# Reshaping a nanobody interface on a durum wheat protein

The starting design is a 119-residue nanobody that rests all three CDR loops on a largely helical surface of its target, an NAD-dependent epimerase/dehydratase domain-containing protein from Triticum turgidum subsp. durum. Every structure and outcome here is a computed prediction, not a lab measurement.

Target sequence: MDPCRIIDGEADETCWSDLEFCKNTKTAAEQAAWELAKERKLDLVVINPPLVLGPLLQTVVNASTLHTAKYLDGSMQTYTNAAQAYVHVWDVADAHVRAYEMPNAHGQYLCAGRTLHRSEVCCILAKFFLEYPVPTRCKEGAGEMKKGCRFSSRRIMELGVGITPASQCLYDTVTSLQDKGILPRRHADMS

Starting nanobody: QVQLVESGGGLVQAGGSLRLSCGASGTSFIPNIMGWYRQASGKQRELVASIHSRGYTRYADSVKGRFTISRDNAKNTVYLQMNSLKPEDTAVYYCKALKFTDDDEDEYWGQGTQVTVSS

Structure prediction before any mutation:
Amino acid sequence: MDPCRIIDGEADETCWSDLEFCKNTKTAAEQAAWELAKERKLDLVVINPPLVLGPLLQTVVNASTLHTAKYLDGSMQTYTNAAQAYVHVWDVADAHVRAYEMPNAHGQYLCAGRTLHRSEVCCILAKFFLEYPVPTRCKEGAGEMKKGCRFSSRRIMELGVGITPASQCLYDTVTSLQDKGILPRRHADMS
Amino acid sequence: QVQLVESGGGLVQAGGSLRLSCGASGTSFIPNIMGWYRQASGKQRELVASIHSRGYTRYADSVKGRFTISRDNAKNTVYLQMNSLKPEDTAVYYCKALKFTDDDEDEYWGQGTQVTVSS
């Protein structure tokens, strides 16, 4: 693999094909799309988000929503030593709109917020939502926390897309789960 | 320092309408979420409606279809249009604003405005 271009200790679009951070199936499908666009002389623009969080429009719990909900429903006694990049669903939507509107948009754009360790995720959730049994200890103990991969959103931000704070991503996810009856509210009236 | 000032409360007959306003002053930033909570005598404070700076709204089930929340980001003001008012809507209505940072939130409350719905 060619070395990634690193900006401020972050991976950018020149490193996105690094398979250590992407599943082969997703990368293979993306490669096929680029090869087809090249063969057909199409102007392909791809928005590439990490785990997408934020308000749900549906009542069905998906993998992204389950990722957050598992720390709130008592099913997890500890968190694992792992880190994950997140992004707000509305920033991803804005990215698609901006890529369509801007005539200079081309190629691939990362659209990623902060990379958070599970300890940081649990800390934020516990701070905002005291009513849930959020894990406070790492399963692997007090050793060195894995940092995970950080991603640069510089290219998409140059198109005018803002990146929502990770705290708001988590807040909006949890309040959506509460509104849809997937998570209870402690001492809250039913409104 | 952020201050929230409510207005528009008062006495109204059942079936009537009121419009609440809440202005946020003392800040150069736009709160990420603004909203209205209410507290009836002897009850806990409950969400009525909230609105994100991007326009996403939440409503309590008891007010859906009757109340409409809106905001004017240029004026840093949130509004609650209350139609088809019922005696059970009687409460003190509080304005709330949230501003998120990377790992925390700042929460602001107004002093409240009384809404009384007579039969």

Numbering runs sequentially along each chain, without an antibody scheme. In CDR1, Asn32 hydrogen-bonds to target Gln168. CDR2 lies across target Trp90 and several aspartates, while CDR3 covers target Phe128, Ser167 and Tyr171. Each round modifies the working design, meaning the best so far, and is compared with it.

## Round 1: L98F

With L98F in place, predicted binding falls. Leu98 in CDR3 rests against target Tyr171, whereas the phenylalanine variant cannot be placed reliably. A rigid ring may be too bulky here, and leucine stays.

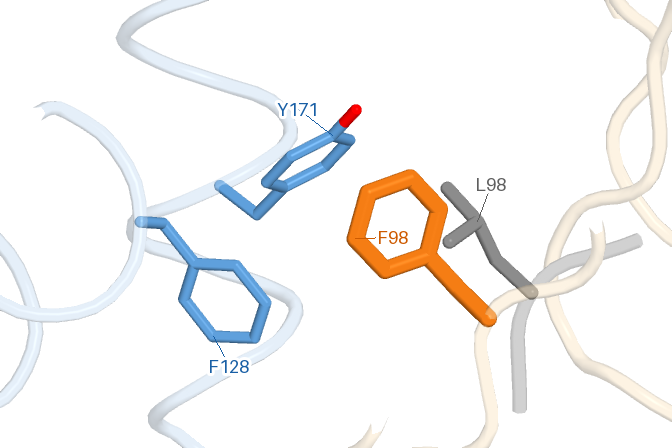
L98F beside target Phe128 and Tyr171, with the old side chain gray, the new one orange and target residues blue. Only one of the repeated predictions is pictured each time, with dashes for its possible hydrogen bonds; the description keeps to bonds found in a majority of the models.

## Round 2: H52P

Modeling suggests that H52P costs the binder affinity. His52 in CDR2 touches target Trp90 and hydrogen-bonds to target Asp172. Proline cannot donate that bond and finds no lasting contact.

The pose also shifts. Binder Asp102 trades its backbone bond with target Ser167 for one with Arg114, binder Asp103 leaves target Ile124, and binder Glu105 gains a salt bridge to target Lys127. These new contacts apparently fail to compensate, so histidine is kept.

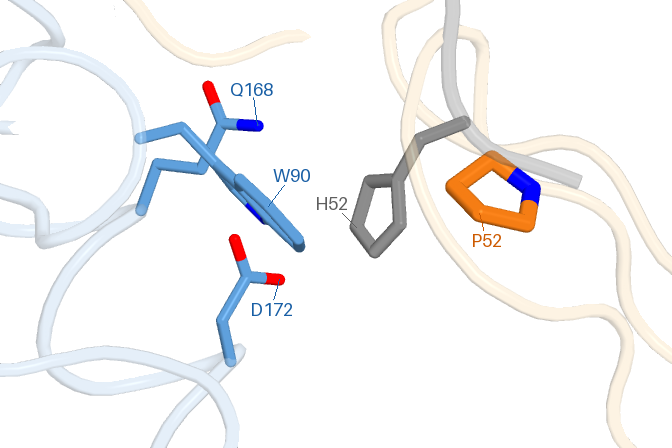
H52P with target Trp90, Gln168 and Asp172.

## Round 3: I33H

If I33H goes ahead, the working design is expected to remain the better binder. Ile33 in CDR1 leans on target Tyr171. Histidine keeps that contact and adds a hydrogen bond to target Asp172, but binder His52 stops packing against that aspartate and bonds to target Gln168. The extra bond may come at the price of disturbing a neighbor.

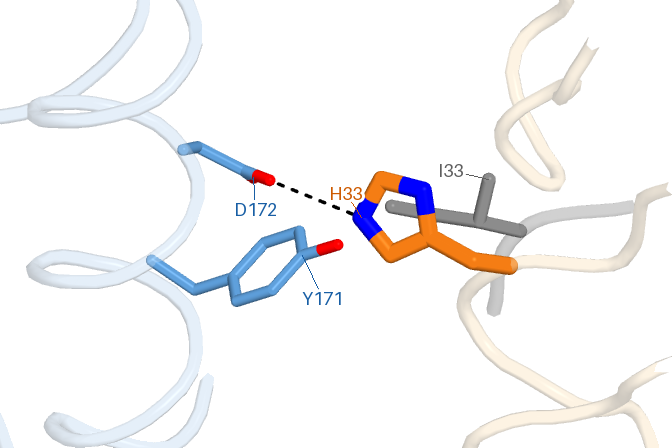
I33H with target Tyr171 and Asp172.

## Round 4: R58E and D102E

With R58E and D102E in place, computed binding drops. Binder Arg58 touches target Thr175 and forms a salt bridge with Asp179, though it sits near the target's positive Arg185. Binder Asp102 bonds backbone to backbone with target Ser167.

The variant has no dependable pose and is discarded. Repulsion between the new Glu58 and target Asp179 is plausible, but the two substitutions cannot be judged separately.

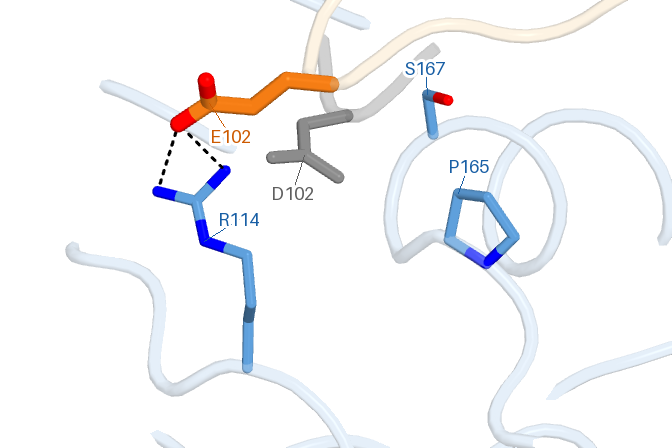
D102E with target Arg114, Pro165 and Ser167.

## Round 5: Y56F and R58T

Modeling suggests that, with Y56F and R58T, the binder loses a great deal of affinity. Tyr56 in CDR2 lies against target Pro55 and Trp90. Phenylalanine removes its hydroxyl, while threonine at binder position 58 removes the charge that pairs with target Asp179. Either loss could matter, and the variant's placement is too uncertain to say which. Neither substitution is kept.

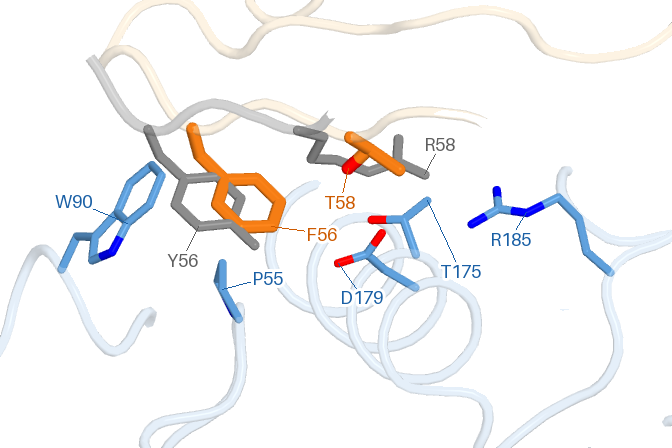
Y56F and R58T with target Pro55, Trp90, Thr175, Asp179 and Arg185.

## Round 6: F100H

If F100H is made, the working design is predicted to stay ahead. Phe100 in CDR3 nestles among target Phe128, Ser167, Gln168 and Tyr171. With the smaller, more polar histidine, the nanobody adopts another pose, in which His100 only grazes target Met157 and Ile163. This suggests that the phenyl ring anchors the original arrangement.

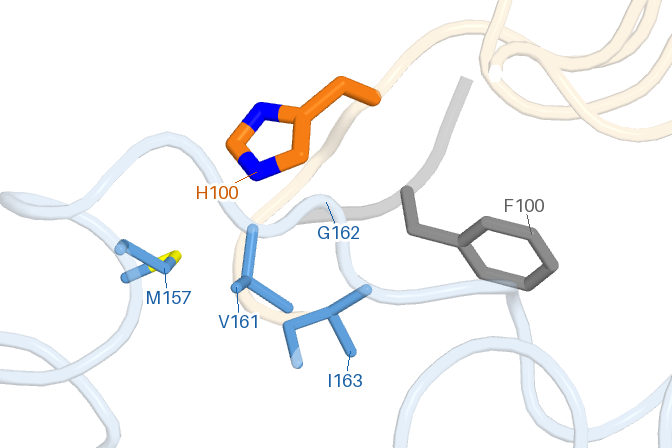
F100H, with the old binder laid onto the new pose, near target Met157, Val161, Gly162 and Ile163.

## Round 7: F100Y

With F100Y in place, predicted binding falls sharply. Tyrosine adds only a hydroxyl to the ring that meets target Phe128 and Tyr171, yet no convincing binding arrangement emerges. The site may offer that hydroxyl neither room nor a partner, and phenylalanine stays.

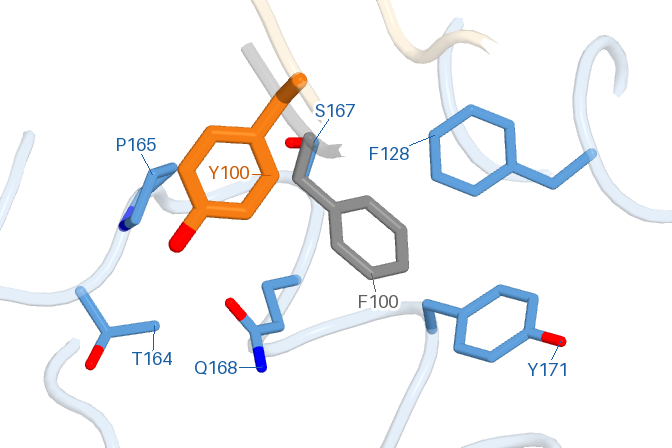
F100Y, laid onto the earlier design's pose, with target Phe128, Thr164, Pro165, Ser167, Gln168 and Tyr171.

## Round 8: F100R

Modeling points to a large loss of affinity upon F100R. A flexible, charged chain replaces the ring beside target Phe128 and Tyr171, and the nanobody's position becomes uncertain. Burying a charge in this uncharged patch is probably costly. The substitution is dropped.

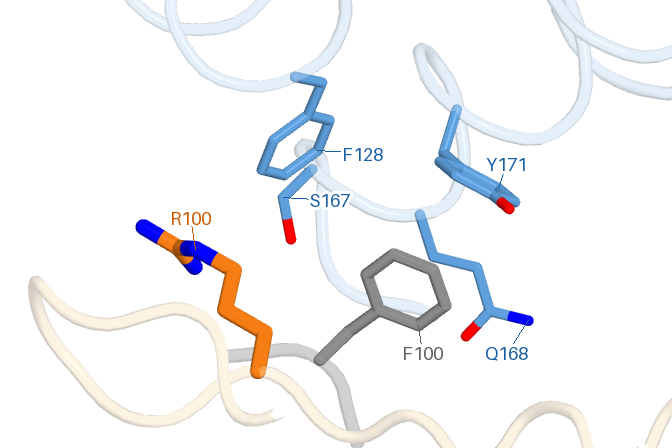
F100R, laid onto the earlier design's pose, with target Phe128, Ser167, Gln168 and Tyr171.

## Round 9: R54F

If R54F goes ahead, the working design is expected to be the better binder by far. Arg54 in CDR2 lies against target Trp90 and forms salt bridges with target Asp91 and Asp94. The phenylalanine variant yields no trustworthy pose, perhaps because it gives up those bridges and offers nothing polar in return.

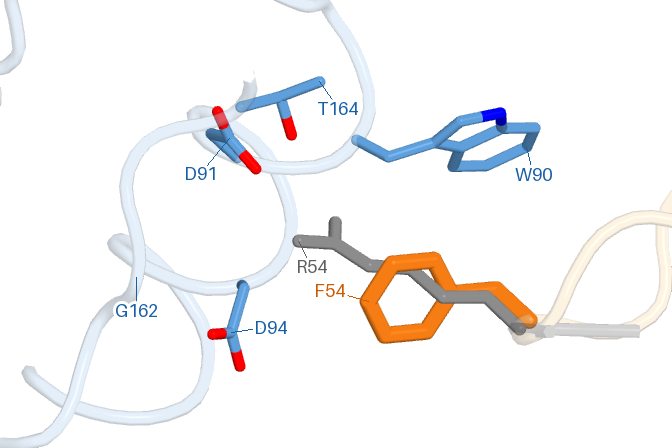
R54F with target Trp90, Asp91, Asp94, Gly162 and Thr164.

## Round 10: F100W

With F100W in place, computed binding drops steeply. Phenylalanine's fit against target Phe128, Ser167, Gln168 and Tyr171 gives way to a poorly defined complex. Tryptophan is aromatic but larger, so together with the other replacements it suggests a site selective for shape as well as low polarity. Binder Phe100 remains.

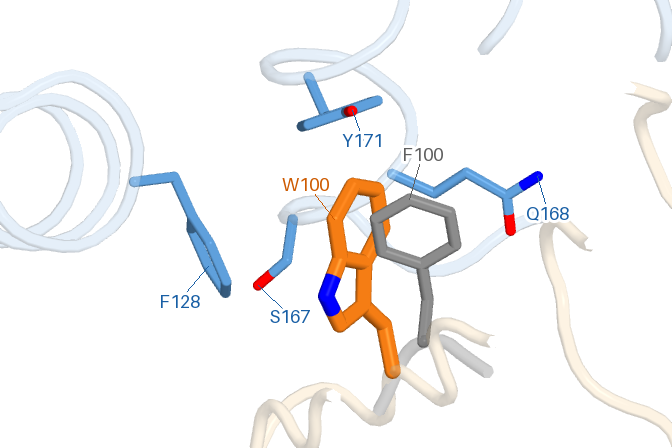
F100W with target Phe128, Ser167, Gln168 and Tyr171.

## Round 11: D103Y

Modeling suggests that the binder gains affinity upon D103Y. Asp103 in CDR3 touches target Ile124, whereas tyrosine lies against target Arg114, Leu116 and Glu120. Binder Asp102 also gains a hydrogen bond to the backbone of target Ala166, while binder Arg58 loses its packing against target Asp179 but keeps the salt bridge.

The broad ring probably suits the leucine and the nonpolar stems of its charged neighbors. D103Y joins the working design.

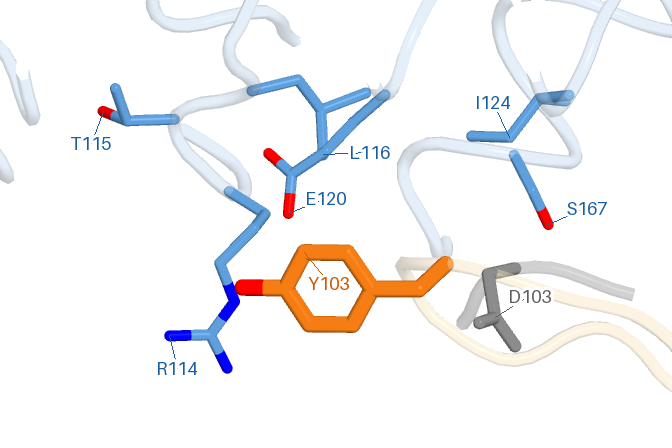
D103Y with target Arg114, Thr115, Leu116, Glu120, Ile124 and Ser167.

## Round 12: I33D and Y56Q

If I33D and Y56Q go ahead, the working design is predicted to remain far stronger. Binder position 33 exchanges packing against target Tyr171 for a hydrogen bond to Gln168, and brings a negative charge close to target Asp172. Binder Gln56 keeps tyrosine's contact with target Trp90 but loses Pro55.

Although binder Trp109 now touches target Met190, repulsion and lost packing may outweigh that. Neither substitution can be blamed alone.

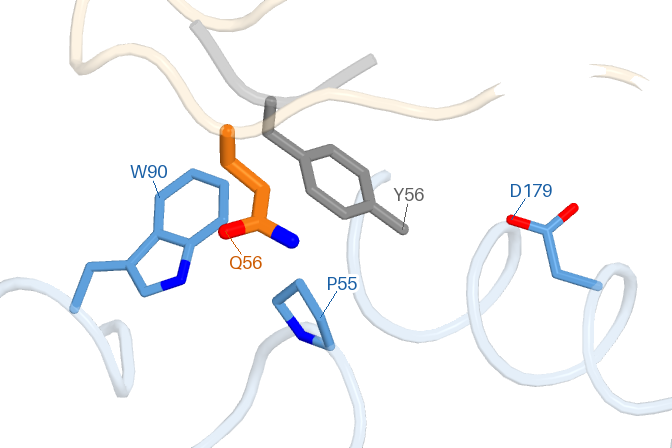
Y56Q with target Pro55, Trp90 and Asp179.

## Round 13: D104L

With D104L in place, predicted binding weakens. In the working design, Asp104 forms a salt bridge with target Lys127 and a backbone hydrogen bond to target Ser167. Leucine merely brushes both. Binder Tyr103 gains a hydrogen bond to target Glu120, apparently too little to offset the lost bonds, so aspartate stays.

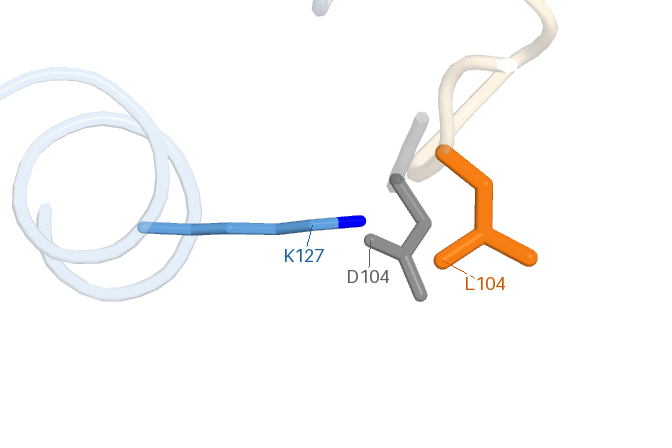
D104L with target Lys127.

## Round 14: R58Y

Modeling suggests that R58Y costs the binder much of its affinity. Arginine's packing against target Thr175 and salt bridge to Asp179 give way to a glancing contact with that aspartate. Binder Arg54 picks up a hydrogen bond to the backbone of target Gly162. Changed alone this time, position 58 appears to depend on its charge pairing, and arginine is kept.

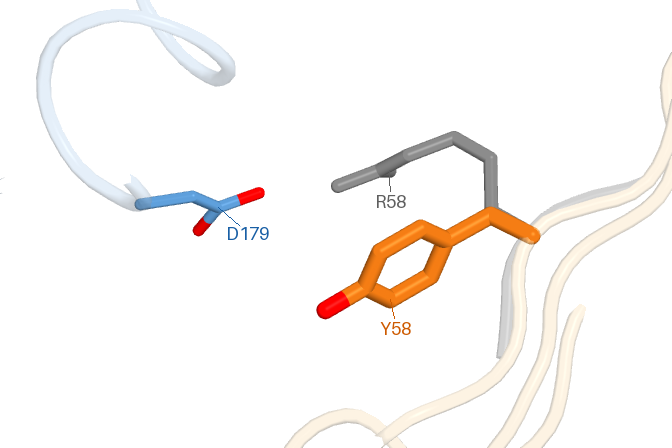
R58Y, with the old binder laid onto the new pose, beside target Asp179.

## Round 15: R54Y and E105K

If R54Y and E105K go ahead, the working design is expected to be outperformed by a wide margin. Binder Tyr54 gives up the salt bridges to target Asp91 and Asp94, but still touches Trp90, packs against target His88, and hydrogen-bonds to both His88 and Asp172. Phenylalanine lacks the hydroxyl for such bonds, which may explain the contrast with R54F.

In CDR3, Lys105 keeps glutamate's contact with target Phe128 and adds Tyr171, and lysine's long, positive side chain generally suits aromatic rings. Binder Tyr103 gains a backbone hydrogen bond to target Lys127, while binder His52 leaves target Trp90. Neither substitution is tested alone, so the credit belongs to the pair, and both are carried forward.

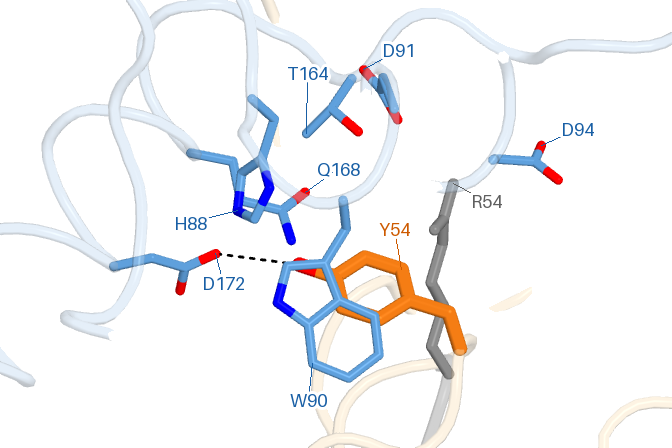
R54Y with target His88, Trp90, Asp91, Asp94, Thr164, Gln168 and Asp172.

## The final design

The overall best carries R54Y, D103Y and E105K. It has a confidently modeled interface and is predicted to bind far better than the start. Its framework also takes part, with Tyr37 hydrogen-bonding to target Asp189 and Arg45 touching target Met190.

Final sequence: QVQLVESGGGLVQAGGSLRLSCGASGTSFIPNIMGWYRQASGKQRELVASIHSYGYTRYADSVKGRFTISRDNAKNTVYLQMNSLKPEDTAVYYCKALKFTDYDKDEYWGQGTQVTVSS

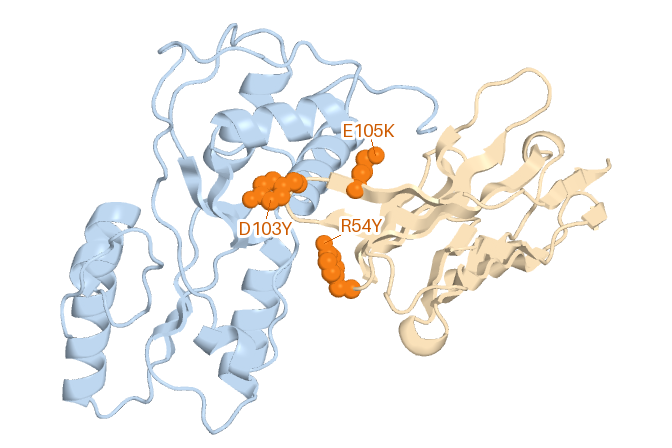
The whole final complex, with the target pale blue, the binder pale orange and the side chains changed by R54Y, D103Y and E105K as orange spheres.

## What this target wants

Around target Phe128 and Tyr171, the predictions favor closely fitted nonpolar side chains: the binder's Phe100, supported by Leu98 and Ile33. In CDR2 they favor partners for the target's acids, with His52 bonding to Asp172 and Arg58 pairing with Asp179. Binder Tyr56 is retained, though it is never varied alone.

In CDR3 they prefer tyrosine at 103 against target Arg114 and Leu116, aspartate at 104 facing target Lys127, and a backbone that stays bonded to target Ser167. Binder Tyr54 and Lys105 are favored as a pair.

The predictions argue against resizing or adding polarity to binder Phe100, putting a bulky ring at 98, placing polar residues at 33 or proline at 52, and removing the charges at 58 or 104.